The target is an ABC-type polar-amino-acid transporter.

Target sequence: MADNTQSQAAQVTDDNEVVVSIRDLHKTYDGETVILKGIDLDVHRGEVVVVLGPSGSGKSTMLRCVNLLETPTSGQIVFEGQDITAKGVDINAVRQKLGMVFQQFNLFPHLSVKKNVMIAQEKVLKRSPEEAERIAVEELTKVGLAERIDFMPSQLSGGQQQRVAIARALAMNPHVMLFDEATSALDPELVRDVLGVMRDLAREGMTMIVVTHEMGFARDVADRVVFMDGGVIVEQGTPEEVFDHPKSERTKEFLGNIKDV

Starting nanobody (the binder), numbered sequentially along the chain: QVQLVETGGGLVQPGGSLKLSCAASGSVINRYTMGWYRQAPGKQRELVATMFIGGATLSEDSVKGRFTISRDNAKNTVYLQMNSLKPEDTAVYYCNADRRYRGYLDYWGQGTQVTVSS

Predicted complex (target, then binder):
Amino acid sequence: MADNTQSQAAQVTDDNEVVVSIRDLHKTYDGETVILKGIDLDVHRGEVVVVLGPSGSGKSTMLRCVNLLETPTSGQIVFEGQDITAKGVDINAVRQKLGMVFQQFNLFPHLSVKKNVMIAQEKVLKRSPEEAERIAVEELTKVGLAERIDFMPSQLSGGQQQRVAIARALAMNPHVMLFDEATSALDPELVRDVLGVMRDLAREGMTMIVVTHEMGFARDVADRVVFMDGGVIVEQGTPEEVFDHPKSERTKEFLGNIKDV
Amino acid sequence: QVQLVETGGGLVQPGGSLKLSCAASGSVINRYTMGWYRQAPGKQRELVATMFIGGATLSEDSVKGRFTISRDNAKNTVYLQMNSLKPEDTAVYYCNADRRYRGYLDYWGQGTQVTVSS
């Protein structure tokens, strides 16, 4: 008889683990332009958090602070138990575990689709070319681009380029995926496939922080929706609580100014 | 929570075909990356084929063109169609359901024996 306790043991995960902890996070540019005014936020392993808010609310700045692309003015960010805002942190080691996808695709135009997904595996993770290629093919197949692995980025639509960027991030085996307006520059007909990949990641248990305006995506997969305005978190809750029963007038105004998908 | 049961193994002559089934219960399989693995005597378990959540598939080089993974969501079952079988395909075949990004949150069946011999 097969050992069925293996299946039950595989269900035991650290679901209560706080993977990203943000405390009293502030960001001011040049000592004058205040963007973040004290953010407190916990993200748990396997949690999908969607961050909404008007332009200028600070949502992208907050996400970039988590990835250490922006240096907080003050406050603390703890990632997997390590204070990544402390002095002496190996930023490159932290970023290996944080996959980030930007509005801009940032593909190397001189490298094929496959090579774009391989290069950091070889240079950073020191994988052999054979291993890096196998993983690149796997990740590109997963995002629906198996037939395009030898293409150059210029031969791809924006939606396809963004799916390559997702595959590139996934190839590094990240513990958290950060999406910063990943579909905002895409023509509407290209958005569905990118959101489809993001939905698949969420369903596979990826820890995700998603800055987006795609309300349908948030309703479909978010465990929690966070509404930001004026550099603060105004309210948060399940998609139902925030979208259907908003408590703050600022949230109601924001939702009233946009059509839900 | 997911329980997996493989069937369809057996003895087959070289060049023959088999279709393995992996029936799942306790959860729907379209929320998992599904895989077929095999383990020959004295060897490590190795991946054979993968079905990603979105429906894309990937077969490993050693079986590419000969083995095809598929699924039937209505029956909550994953299949491995094995054609042009060779003696080196002899192994116990295991089904796996993996929520890839949750670490250690995967499930295995007990396996089914496939023997390819003259």

All structures and binding outcomes here are computed predictions, not measurements.

## Variant 1

What happens when the binder's Ala56, in CDR2, is swapped to Gly?

Result: Predicted binding is stronger, and this becomes the working design. Alanine rests against target Thr141, which glycine only grazes. Binder Leu105 gains contact with target Ala9, while binder Ile53 loses target Arg203. These contacts do not clearly explain the gain.

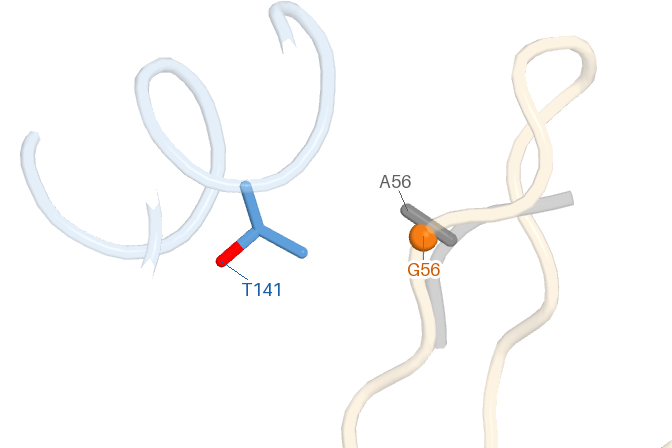
Ala56 to Gly beside target Thr141, with the old side chain gray, the new one orange and target residues blue. Here and below, any dashes link polar atoms that lie close in one sampled model; the description keeps to bonds found in a majority of the models.

## Variant 2

How does Arg102 to Tyr, in CDR3, fare?

Result: This is a far poorer predicted binder. Arginine forms a salt bridge with target Asp15 that neutral tyrosine cannot replace, which may be why no reliable pose emerges.

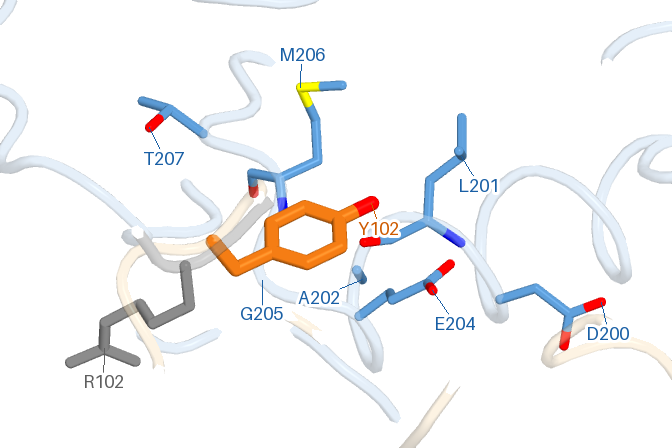
Arg102 to Tyr, overlaid on the earlier pose near target Glu204, Gly205 and Met206.

## Variant 3

What follows from Phe52 to Tyr in CDR2, with Arg99 to Lys and Tyr104 to Glu in CDR3?

Result: There is a large predicted loss. Tyr52 keeps phenylalanine's packing on target Glu138, Thr141 and Lys142 and adds a hydrogen bond to Glu138. Lys99 lacks arginine's hydrogen bond to the target's Arg203 backbone, and position 104 stays peripheral. The pose shifts, and no single swap can be blamed.

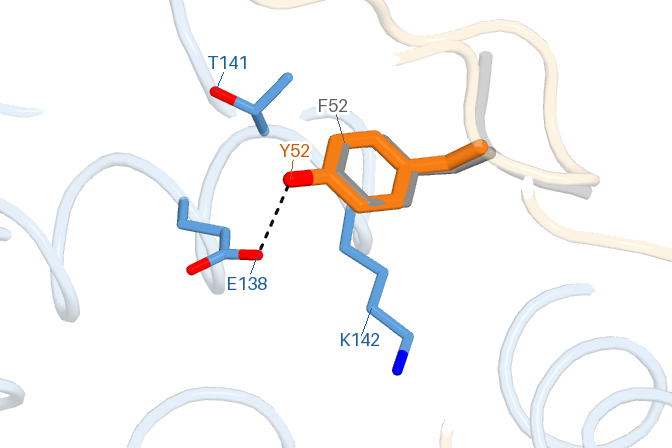
Phe52 to Tyr beside target Glu138, Thr141 and Lys142.

## Variant 4

What do Arg99 to Val, Tyr101 to Met and Tyr104 to Gln do to CDR3?

Result: Predicted binding is much weaker, with no dependable pose. Tyr101 normally hydrogen-bonds to target Lys142 and nestles against Leu201, Glu204, Gly205 and Met206. Methionine lacks its ring and hydroxyl, and valine cannot make Arg99's side-chain hydrogen bond. Either could matter.

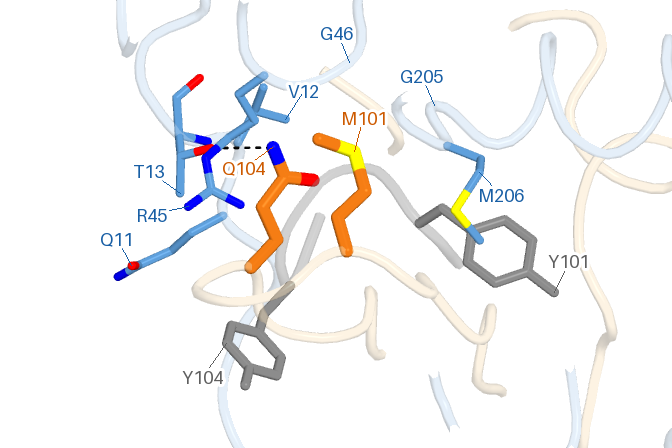
Tyr101 to Met and Tyr104 to Gln near target Gln11, Arg45, Gly205 and Met206.

## Variant 5

How about Ile53 to Tyr in CDR2, with Asp98 to Asn and Arg100 to Ile in CDR3?

Result: The predicted effect is strongly negative, and the binder cannot be placed reliably. Ile53 lies against target Asp200 and Glu204, where a ring may be too bulky. Arg100's salt bridges to target Glu138 and Glu139 are also removed, while Asp98 had little contact to lose.

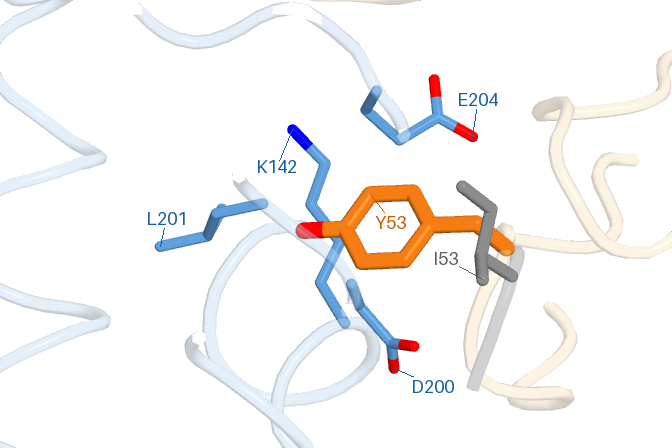
Ile53 to Tyr near target Asp200, Leu201 and Glu204.

## Variant 6

What comes of Thr33 to His in CDR1, Ile53 to Arg and Tyr101 to His?

Result: This is expected to be a much weaker binder, and its pose is uncertain. All three original residues contact target Glu204, Thr33 through a hydrogen bond. Reshaping them together plausibly spoils the fit around that glutamate.

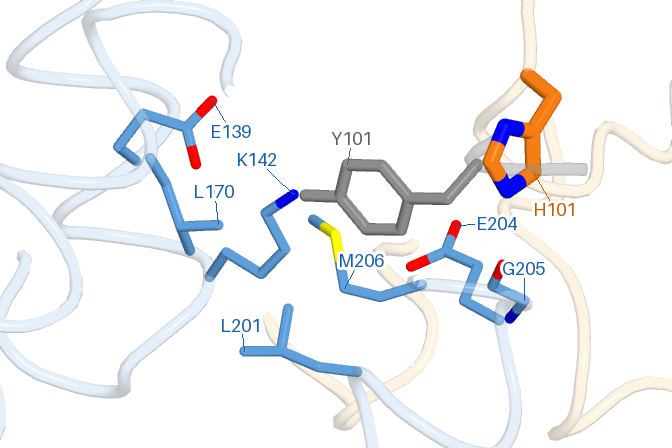
Tyr101 to His, overlaid on the earlier pose near target Lys142, Leu201, Glu204 and Met206.

## Variant 7

What is the effect of Phe52 to Ile and Thr57 to Gly in CDR2, plus Tyr107 to Pro in CDR3?

Result: Predicted binding is weaker. The binder adopts a different pose, with Ile52 on target Asn106 and Phe108 instead of Glu138, Thr141 and Lys142. Positions 57 and 107 contribute little contact in either pose, so the lost ring is a suspect, though the backbone changes could matter too.

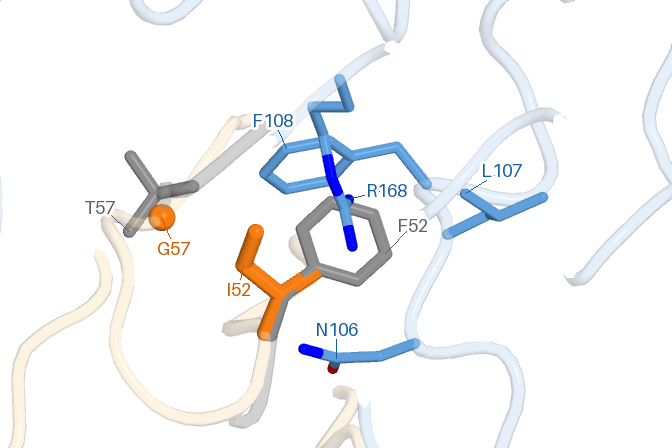
Phe52 to Ile and Thr57 to Gly near target Asn106 and Phe108, with the old binder overlaid on the new pose.

## Variant 8

How does Arg31 to Lys in CDR1 fare alongside Phe52 to Tyr and Ile53 to Asn?

Result: It is a much poorer predicted binder, without a convincing pose. Arg31 only brushes target Arg203 and Glu204, and tyrosine preserves the ring at 52. Replacing Ile53's nonpolar packing surface with an amide is a plausible, unproven cause.

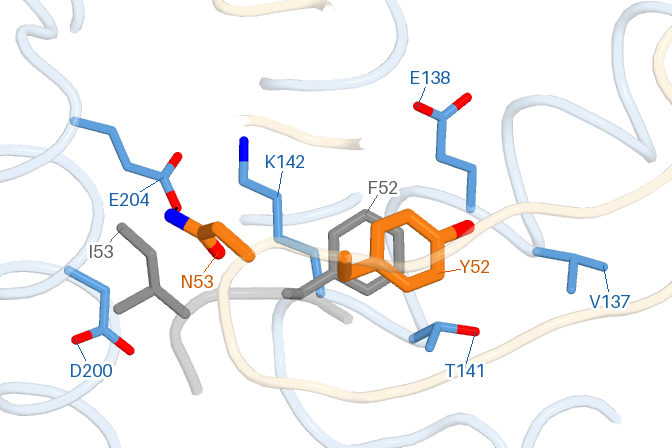
Phe52 to Tyr and Ile53 to Asn near target Glu138, Thr141, Asp200 and Glu204.

## Variant 9

What happens with Arg99 to Lys, Gly103 to Pro and Tyr104 to Glu, all in CDR3?

Result: There is a predicted gain, and the working design takes all three swaps. In a shifted pose, Lys99 keeps the hydrogen bond to the target's Arg203 backbone, and Ile53 regains Arg203. Yet Glu104 sits near the like-charged target Asp15, and the Arg100 salt bridge to target Glu138 and Tyr101 hydrogen bond to target Lys142 disappear. The contacts leave the gain unexplained. Pro103, absent from variant 3, makes no steady contact but may usefully stiffen the loop.

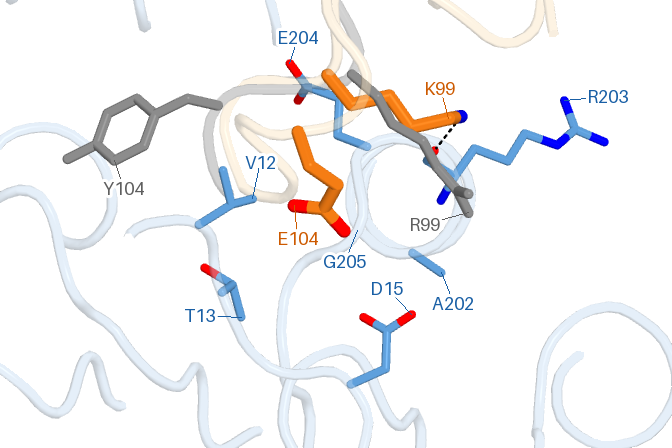
Tyr104 to Glu and Arg99 to Lys near target Asp15, Arg203 and Glu204.

## Variant 10

What do Phe52 to Tyr, Ile53 to Gly and Arg100 to Leu do together?

Result: The predicted effect is negative. The pose shifts and Tyr52 hydrogen-bonds to target Glu138. Leu100 gives up arginine's bonds to target Glu139 and Asn173, instead packing on Lys142 and Glu204 and hydrogen-bonding to Glu204 through its backbone. Gly53 also bonds to Glu204, but loses isoleucine's packing on target Asp200, Arg203 and Glu204, which may outweigh the new contacts.

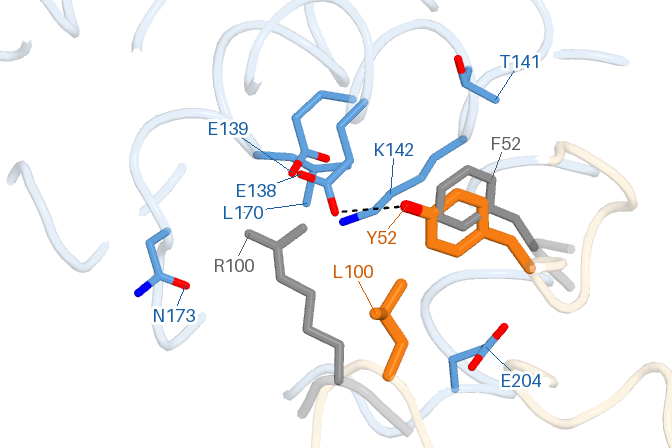
Arg100 to Leu and Phe52 to Tyr near target Glu138, Lys142 and Glu204.

## Variant 11

How does Val28 to Pro in CDR1 fare with Asp98 to Arg and Arg100 to Leu?

Result: This is a better predicted binder and becomes the working design. The pose shifts, Leu100 makes the same contacts as in variant 10, and Tyr101 gains packing on target Leu201. Leucine also removes a positive charge beside target Lys142, which may help. Pro28 has no steady contact and Arg98 only skims target Glu204, but neither can be ruled out as a contributor.

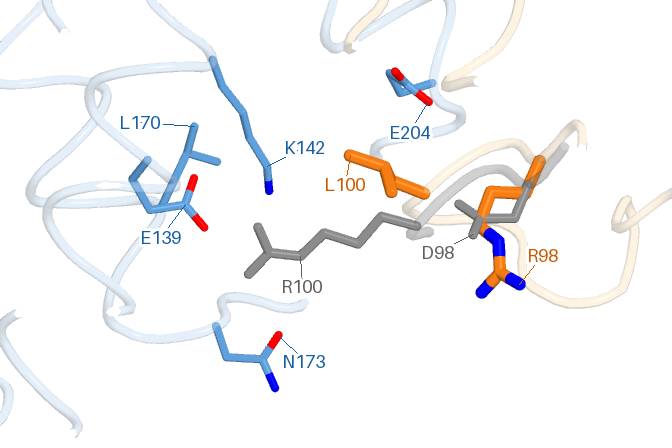
Arg100 to Leu and Asp98 to Arg near target Glu139, Lys142 and Glu204.

## Variant 12

What follows from Thr33 to Arg, Phe52 to Met and Gly56 to Arg?

Result: Predicted binding is far weaker. Arg33 turns the hydrogen bond to target Glu204 into a salt bridge, but the pose shifts and neither Met52 nor Arg56 holds a steady contact. Binder Ile53 leaves target Asp200, and binder Leu58 leaves target Glu138 and Thr141. One salt bridge apparently cannot repay so much lost packing.

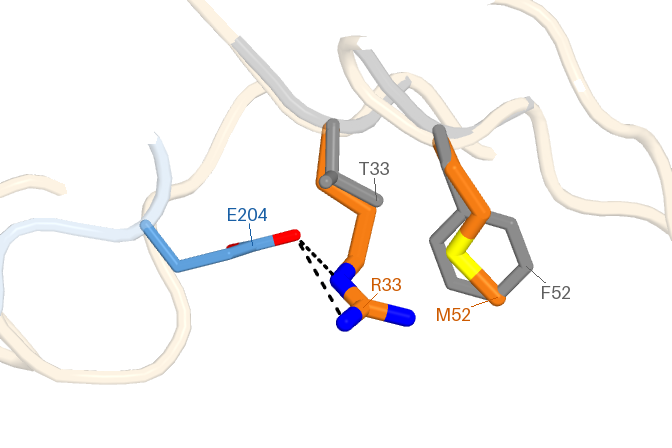
Phe52 to Met and Thr33 to Arg with target Glu204, the old binder overlaid on the new pose.

## Variant 13

What about Thr33 to Asp, Leu58 to Ser in CDR2, and Glu104 to Arg?

Result: A large predicted loss follows, with no settled pose. Arg104 might complement target Asp15, but Asp33 would put a negative charge beside target Glu204, and serine is probably too small to reproduce Leu58's packing on target Glu138 and Thr141.

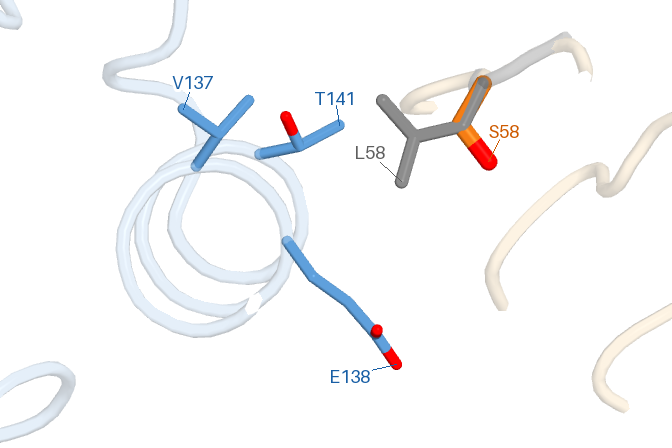
Leu58 to Ser, overlaid on the earlier pose near target Val137, Glu138 and Thr141.

## Variant 14

What does Phe52 to Tyr do alone?

Result: Predicted binding is about the same, and Phe52 stays. Tyrosine still packs on target Thr141 and Lys142, though no longer on Glu138. The hydroxyl seems tolerated, suggesting that the losses in variants 3, 8 and 10 depend on the accompanying swaps.

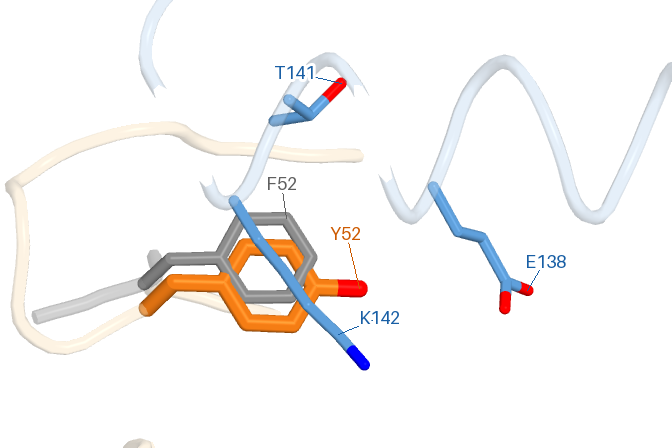
Phe52 to Tyr beside target Glu138, Thr141 and Lys142.

## Variant 15

How does Arg102 to Phe fare?

Result: It is expected to be a far weaker binder. The salt bridge to target Asp15 and packing on Gly205 vanish. In a shifted pose, Phe102 leans on target Arg45, which also pairs with binder Glu104. As in variant 2, a ring seems a poor substitute for the positive charge.

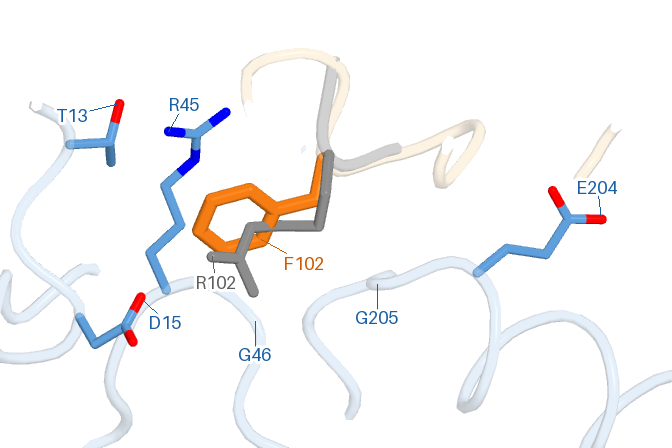
Arg102 to Phe near target Asp15, Arg45 and Gly205.

## Variant 16

What comes of Tyr32 to Leu in CDR1, Tyr101 to Arg and Arg102 to Tyr?

Result: The predicted effect is sharply negative, and no pose is trustworthy. Tyr32 hardly reaches target Glu204, but Arg101 would bring a positive charge toward target Lys142 and a partly nonpolar pocket. Tyr102, already costly alone, again removes the bridge to target Asp15.

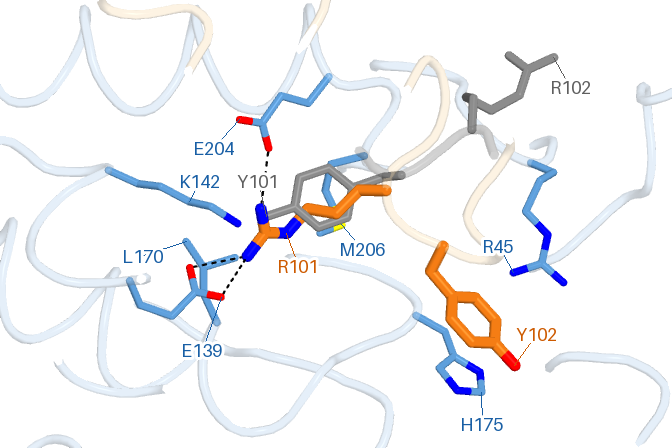
Tyr101 to Arg and Arg102 to Tyr near target Arg45, Lys142, Glu204 and Met206.

## Variant 17

What happens with Thr33 to Ile alone?

Result: Predicted binding is much weaker, and the binder finds no reliable position. Isoleucine is branched like threonine, but larger and without the hydroxyl to bond with target Glu204. Together with the His, Arg and Asp variants, this suggests a need for a small, neutral hydrogen-bond donor.

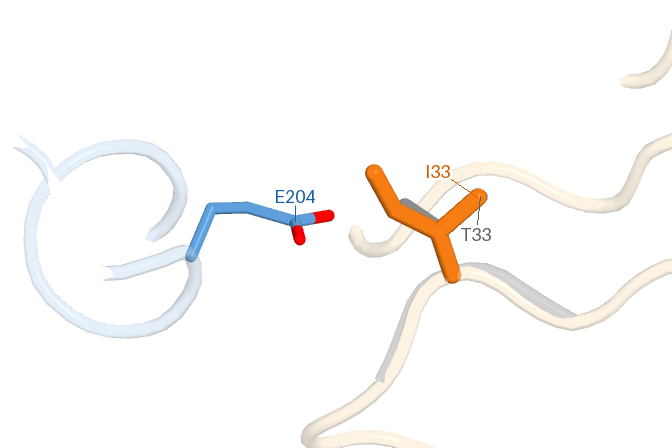
Thr33 to Ile, overlaid on the earlier pose beside target Glu204.

## What the target wants

The best design is variant 11, a far better predicted binder than the start, with a confidently modelled interface. It carries Val28 to Pro, Ala56 to Gly, Asp98 to Arg, Arg99 to Lys, Arg100 to Leu, Gly103 to Pro and Tyr104 to Glu.

Its sequence: QVQLVETGGGLVQPGGSLKLSCAASGSPINRYTMGWYRQAPGKQRELVATMFIGGGTLSEDSVKGRFTISRDNAKNTVYLQMNSLKPEDTAVYYCNARKLYRPELDYWGQGTQVTVSS

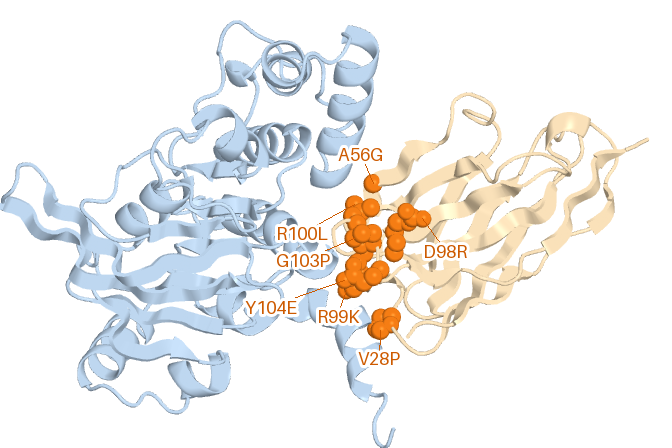
The final complex, with the target pale blue, the binder pale orange and changed side chains as orange spheres.

The predictions favor a binder that surrounds target Glu204 and covers the helical patch at Glu138, Thr141 and Lys142. Single swaps support threonine at binder position 33 to bond with Glu204, arginine at 102 to pair with target Asp15, and glycine over alanine at 56. Position 52 accepts either phenylalanine or tyrosine.

Less directly, combined swaps favor aliphatic side chains at 53, 58 and 100, and tyrosine at 101, reaching target Lys142, Leu201 and Met206. Lysine or arginine at 99 can bond to the target's Arg203 backbone.

The predictions argue against aromatics at 102, bulk or charge at 33, and trading CDR2's packing for isolated polar bonds.